A phenylalanine near the N-terminus of the target, a cytosolic protein from an Acholeplasmataceae bacterium, stood out in a site made of aromatic helix residues, hydrophobic loop residues and several basic side chains. All structures and binding effects below were computed, so experiments might tell a different story.

Target sequence: MMRFSDYFRNDFETSDNHYLPELRTRYYRCRNEAAMEQVLNVAKAENAKIRDVNDVHNEIFFETPKYSCIATVISPTLTETAVDFKVTTNKLLPMGAGRKIIMRLYEMLNQKLPFKGVGLYK

Starting minibinder, 79 residues: MTKEELLEEIAENAEDLVEMVRDLKDFPEYYEDLIGLIRAFIFIIEAGGYADSEYMKIARENLAISEALAAEYRRRKNQ

Here is the predicted structure of the unmutated complex.
Amino acid sequence: MMRFSDYFRNDFETSDNHYLPELRTRYYRCRNEAAMEQVLNVAKAENAKIRDVNDVHNEIFFETPKYSCIATVISPTLTETAVDFKVTTNKLLPMGAGRKIIMRLYEMLNQKLPFKGVGLYK
Amino acid sequence: MTKEELLEEIAENAEDLVEMVRDLKDFPEYYEDLIGLIRAFIFIIEAGGYADSEYMKIARENLAISEALAAEYRRRKNQ
Repeated sequence: MMRFSDYFRNDFETSDNHYLPELRTRYYRCRNEAAMEQVLNVAKAENAKIRDVNDVHNEIFFETPKYSCIATVISPTLTETAVDFKVTTNKLLPMGAGRKIIMRLYEMLNQKLPFKGVGLYK
Repeated sequence: MTKEELLEEIAENAEDLVEMVRDLKDFPEYYEDLIGLIRAFIFIIEAGGYADSEYMKIARENLAISEALAAEYRRRKNQ
């Protein structure tokens, strides 16, 4: 269950040790390039505008009218890739909407890449 | 913000409100904050011109639930 203070936030992000299991960093058995490609496909499925693809920082920035997202795609090994999301909504009353958005983004990514696990490097 | 965008936000907030009230009903320390948030939501629905909508009905039902929870909690503390 979300903490009450999170219902008033427009900013949500994932991490390996996030207290909510659904917001823990997800890992995939793939090379970095494959994960980058599927993050772009997820953004396309969301009808988002790709604002930046930054290979130096391993980030993809995309936006919809309802939210902006920075996806971070880091590969600890050649065959293991972590994807993190930071979502910012622009709602008058946020009600924790960023959590549901991240869950949806990860669900789509799990359908496109071979899922390995969550929160592997706590 | 367009009228269509506001209506979409109202619809999403109505769904989230039902979940929030369900999740917080056993946490009395949040009842007054929850009531305040629902009243703010009702104000936005009215200001947007959606006072006769299904979303207003949902908001008012959950306000009544939350006010009843707060009243019962206060009654128990005063015993």

Each variant was made from the best design so far, called the template, and compared with it.

## Variant 1: E9A

E9, on binder helix 1, lay against target K91 and L92 and hydrogen-bonded to the backbone of L92 and L93. Swapping it for alanine was predicted to be harmful. No reliable pose emerged, so the loss of those contacts was only a plausible explanation.

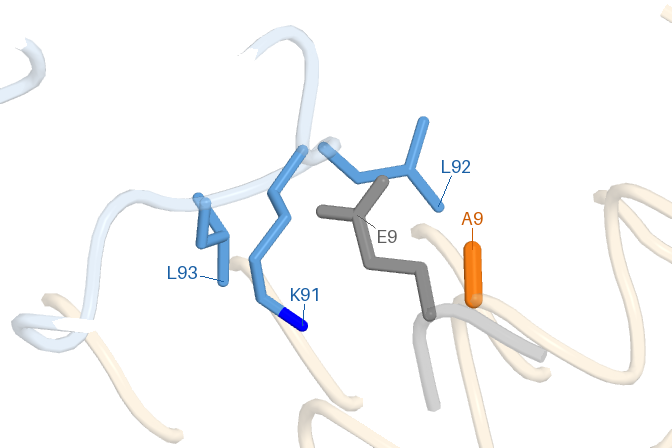
E9A beside target K91, L92 and L93, with the old side chain in gray, the new one in orange and target residues in blue. In every panel, a dashed line is a polar contact in that particular model; the text goes by what most predictions agree on, which may be fewer bonds.

## Variant 2: D23A

Farther along helix 1, D23 only grazed target M1 and Y7. Computed binding went down with alanine. The binder could not be placed with confidence, and such faint original contacts did not explain the drop.

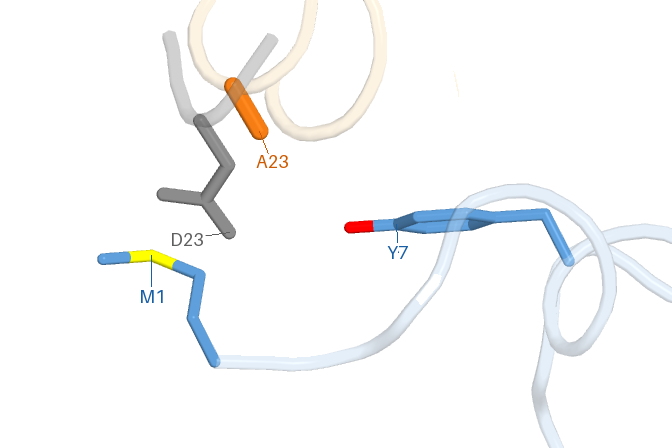
D23A near target M1 and Y7.

## Variant 3: D33E

D33, on binder helix 2, rested against target F4. Lengthening it to glutamate was predicted to be harmless, though no improvement, and the template stayed. E33 still touched F4, suggesting that the extra methylene found nothing useful to do.

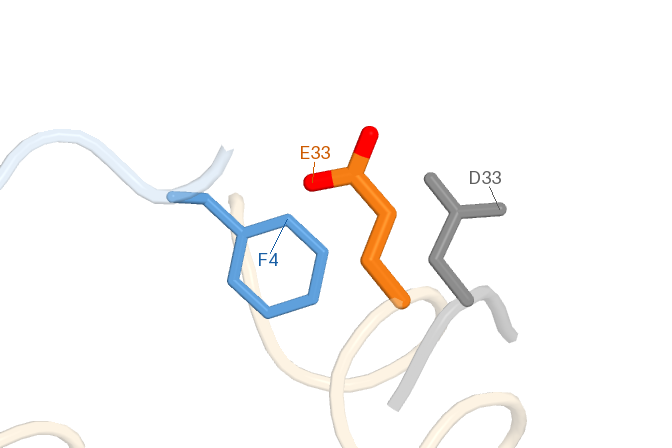
D33E next to target F4.

## Variant 4: D16E

D16 on helix 1 touched target M95 and formed a salt bridge with K100. Glutamate here was expected to help, and this variant became the template. E16 kept both interactions and also packed against K100, probably because its longer arm could lie along the lysine while pairing with its charge.

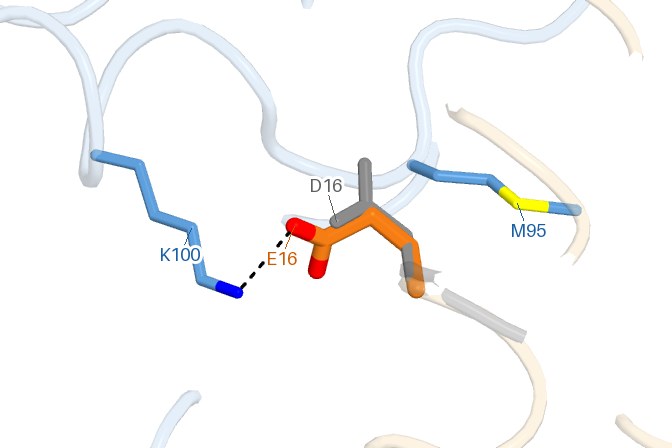
D16E with target M95 and K100.

## Variant 5: L24Y

L24 on helix 1 sat against target M1 and F4. Tyrosine brought a large predicted gain and was carried forward. Y24 retained that packing and added hydrogen bonds to the backbone of target M2 and F4. Binder M20 and L34 also reached F4, although M20 and F41 left target M95. The likely advantage was a ring that covered hydrophobic surface while holding a hydroxyl against exposed backbone.

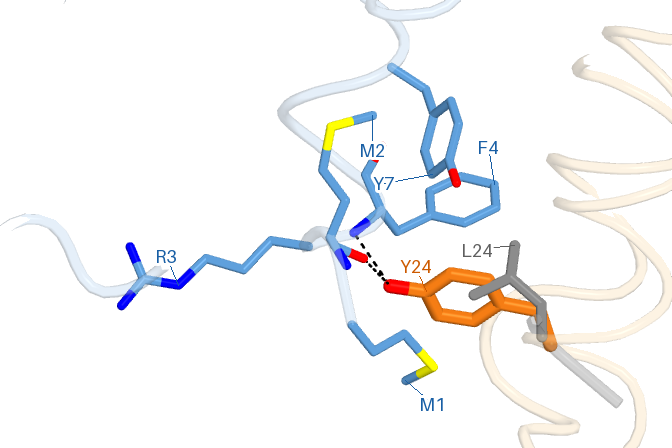
L24Y among target M1, M2, R3, F4 and Y7.

## Variant 6: N13A and D23E

On helix 1, N13 hydrogen-bonded to target K91 and the L93 backbone and touched M95, while D23 now leaned on target M1. With both swapped, the binder was predicted to bind more weakly. A13 merely touched L93, and E23 stayed on M1. Losing the asparagine's hydrogen bonds seemed the likelier cause, but neither swap was tested alone.

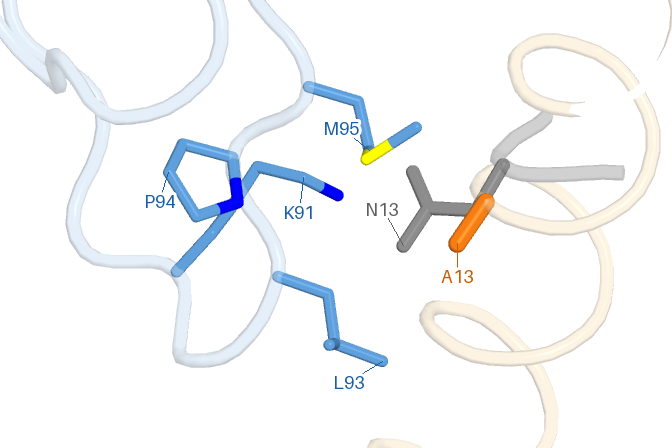
N13A beside target K91, L93, P94 and M95.

## Variant 7: N13D and M20I

Here N13, with its hydrogen bonds to target K91 and L93, became aspartate, while helix 1 residue M20, which contacted target F4 and Y7, became isoleucine. Computed binding went up, and both swaps entered the template.

D13 formed a salt bridge with K91 and still touched M95, while I20 kept only Y7. Binder L37 gained target F4, but binder E9 lost its backbone hydrogen bonds and E12 its bridge to K91. The new charge pair may have outweighed those losses, though isoleucine could also have contributed.

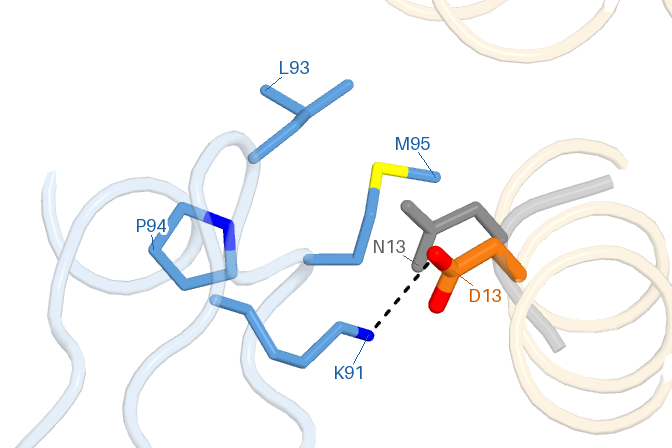
N13D beside target K91, L93, P94 and M95.

## Variant 8: Y24Q

Binder Y24 covered target M1 and F4 and bonded to the nearby backbone. Glutamine in its place was expected to hurt badly. Q24 touched only F4 and made no such hydrogen bonds. Polarity was apparently insufficient without the reach and rigidity of the ring.

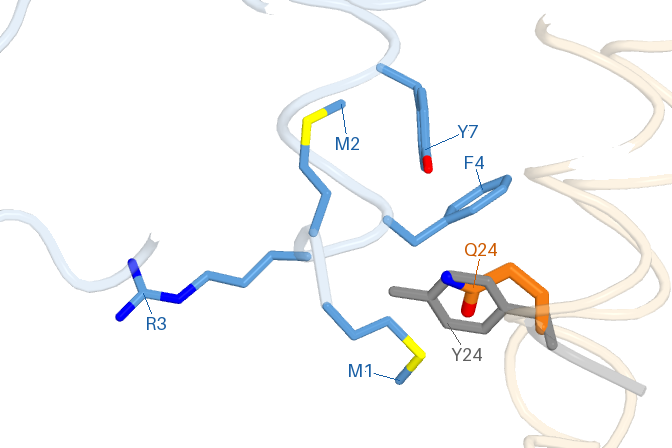
Y24Q among target M1, M2, R3, F4 and Y7.

## Variant 9: D13Q and F41W

Binder D13 paired with target K91 and touched M95, and F41 on helix 2 lay against target L93. The double swap produced a large predicted loss. Q13 traded the salt bridge for a hydrogen bond to the L93 backbone, W41 reached both L93 and M95, and binder E16 and E19 lost their bridges to target R99. The missing charge, the bulkier ring or both could have been responsible.

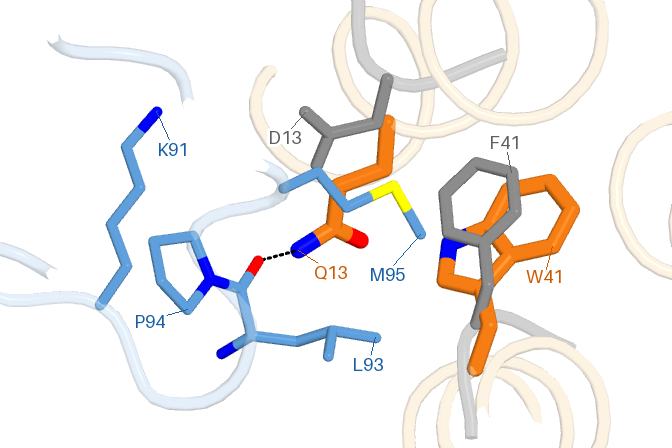
D13Q and F41W with target K91, L93, P94 and M95.

## Variant 10: D13P

This time binder D13, the partner of target K91, was replaced alone. Proline was predicted to be very harmful. P13 touched target L93 and M95 but could not bridge to K91. Binder E12 took over that pairing, yet the bridges to target R99 disappeared. Proline lacks a backbone amide hydrogen, so it may have distorted helix 1 as well as removing a charge.

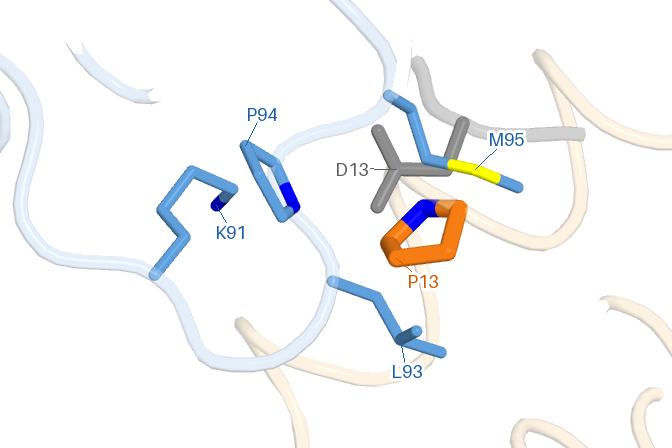
D13P beside target K91, L93, P94 and M95.

## Variant 11: I44M

I44 on helix 2 contacted target L93. Methionine left computed binding about level and was not adopted. M44 reached target L92 as well as L93, but the extra contact perhaps only offset the cost of ordering a more flexible side chain.

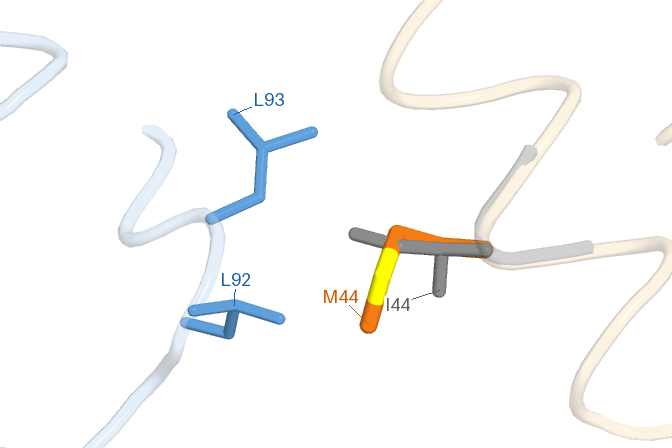
I44M near target L92 and L93.

## Variant 12: L17A and I44L

L17 on helix 1 rested on target M95, and binder I44 on target L93. Together the swaps were predicted to be neutral, leaving the template unchanged. A17 hardly reached M95, while L44 kept L93. Binder E16 picked up M95, which may have compensated for the shortened side chain.

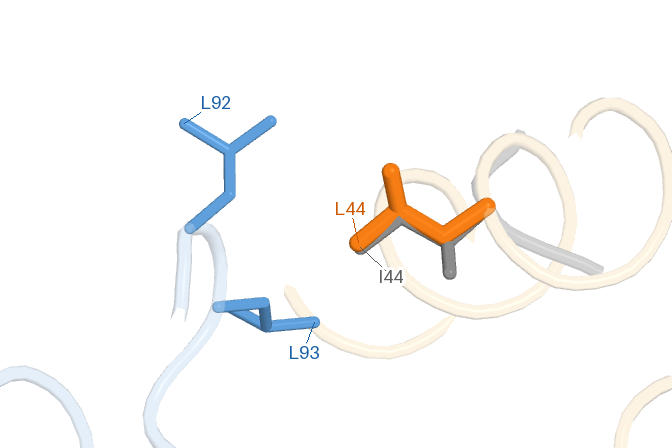
I44L near target L92 and L93.

## Variant 13: L34A

L34 on helix 2 was among the residues surrounding target F4. With alanine there, the binder was predicted to bind far more weakly. A34 still touched F4, but binder Y24 lost its hydrogen bond to the F4 backbone, and binder E19 and D23 let go of target R99 and M1, respectively. The leucine's bulk probably supported the fit of its neighbors.

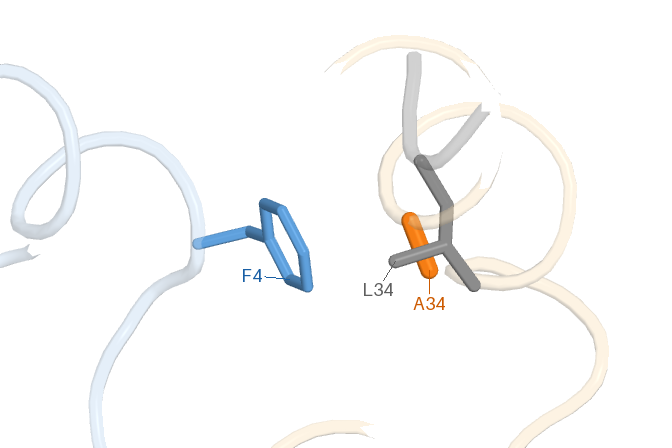
L34A next to target F4.

## Variant 14: E16D and L37Q

In this template, binder E16 touched target Y7 and bridged to R99 and K100, while L37 on helix 2 nestled among target F4, F8, L93 and M95. Computed binding went down sharply with the two swaps. D16 kept K100 and touched M95 but lost Y7 and R99, and Q37 retained only F8 and M95. A shorter acid and a polar amide in a greasy patch were both plausible causes, and this variant could not separate them.

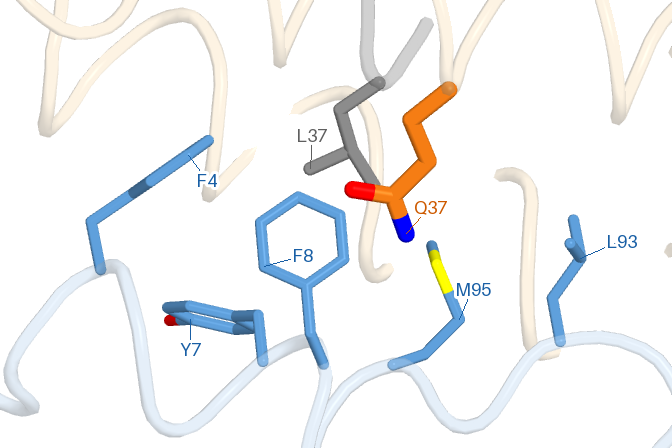
L37Q among target F4, Y7, F8, L93 and M95.

## Variant 15: Y24L

Binder Y24, packed against target M1 and F4 and bonded to the M2 and F4 backbone, was returned to leucine. The predicted loss was large. L24 held only F4, binder L34 lost that same residue, and binder E16 lost target Y7 and R99. This supported the inference that tyrosine anchored the interface in a way a plain hydrophobic side chain could not.

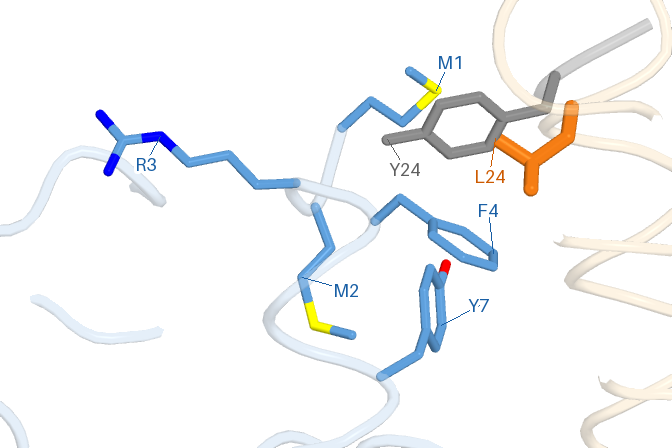
Y24L among target M1, M2, R3, F4 and Y7.

## Variant 16: E5Y and E9V

Early in helix 1, E5 brushed target P65 and K66, and E9 touched target K91. The pair was expected neither to help nor to hurt, and was not kept. Y5 settled on P65, and V9 on K66 and K91. Unlike in variant 1, E9 had already lost its backbone hydrogen bonds, which may have made it easier to replace, though the new packing could also have masked a cost.

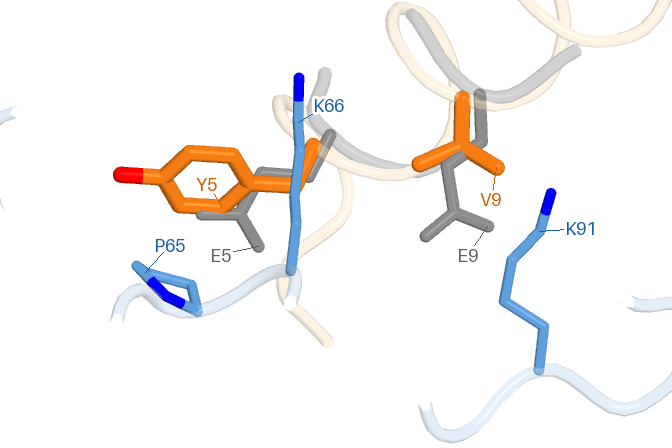
E9V and E5Y with target P65, K66 and K91.

## The resulting design

The best design was variant 7, carrying N13D, D16E, M20I and L24Y. It had a confidently modelled interface and was predicted to bind far more tightly than the start.

Final sequence: MTKEELLEEIAEDAEELVEIVRDYKDFPEYYEDLIGLIRAFIFIIEAGGYADSEYMKIARENLAISEALAAEYRRRKNQ

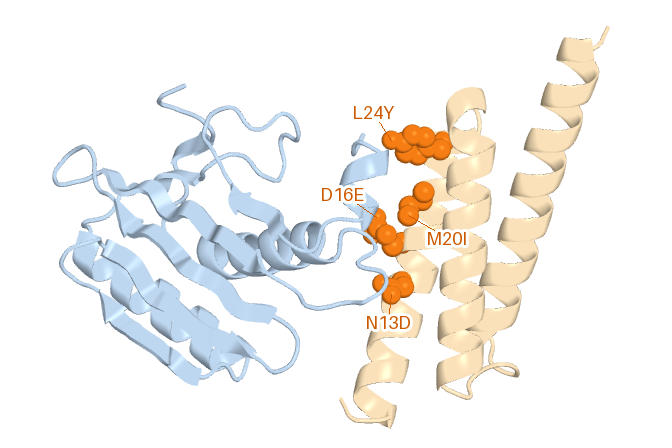
The whole final complex, with the target pale blue, the binder pale orange and side chains that differ from the start as orange spheres.

## What the target wanted

The predictions most clearly favored tyrosine at binder position 24, covering target M1 and F4 and hydrogen-bonding to the adjacent backbone. They also favored leucine at 34 against target F4, and glutamate at 16 within reach of target R99 and K100. Aspartate at 13 facing target K91, isoleucine at 20 on Y7 and leucine at 37 in the hydrophobic center belonged to the preferred pattern too, although their evidence came mostly from paired swaps.

Position 44 tolerated other hydrophobic side chains, and 5, 9 and 17 accepted the paired changes tried. The predictions argued against leucine or glutamine at 24, alanine at 34, proline at 13 and, in the starting design, alanine at 9 or 23. More tentatively, they disfavored a neutral residue at 13 or a polar one at 37.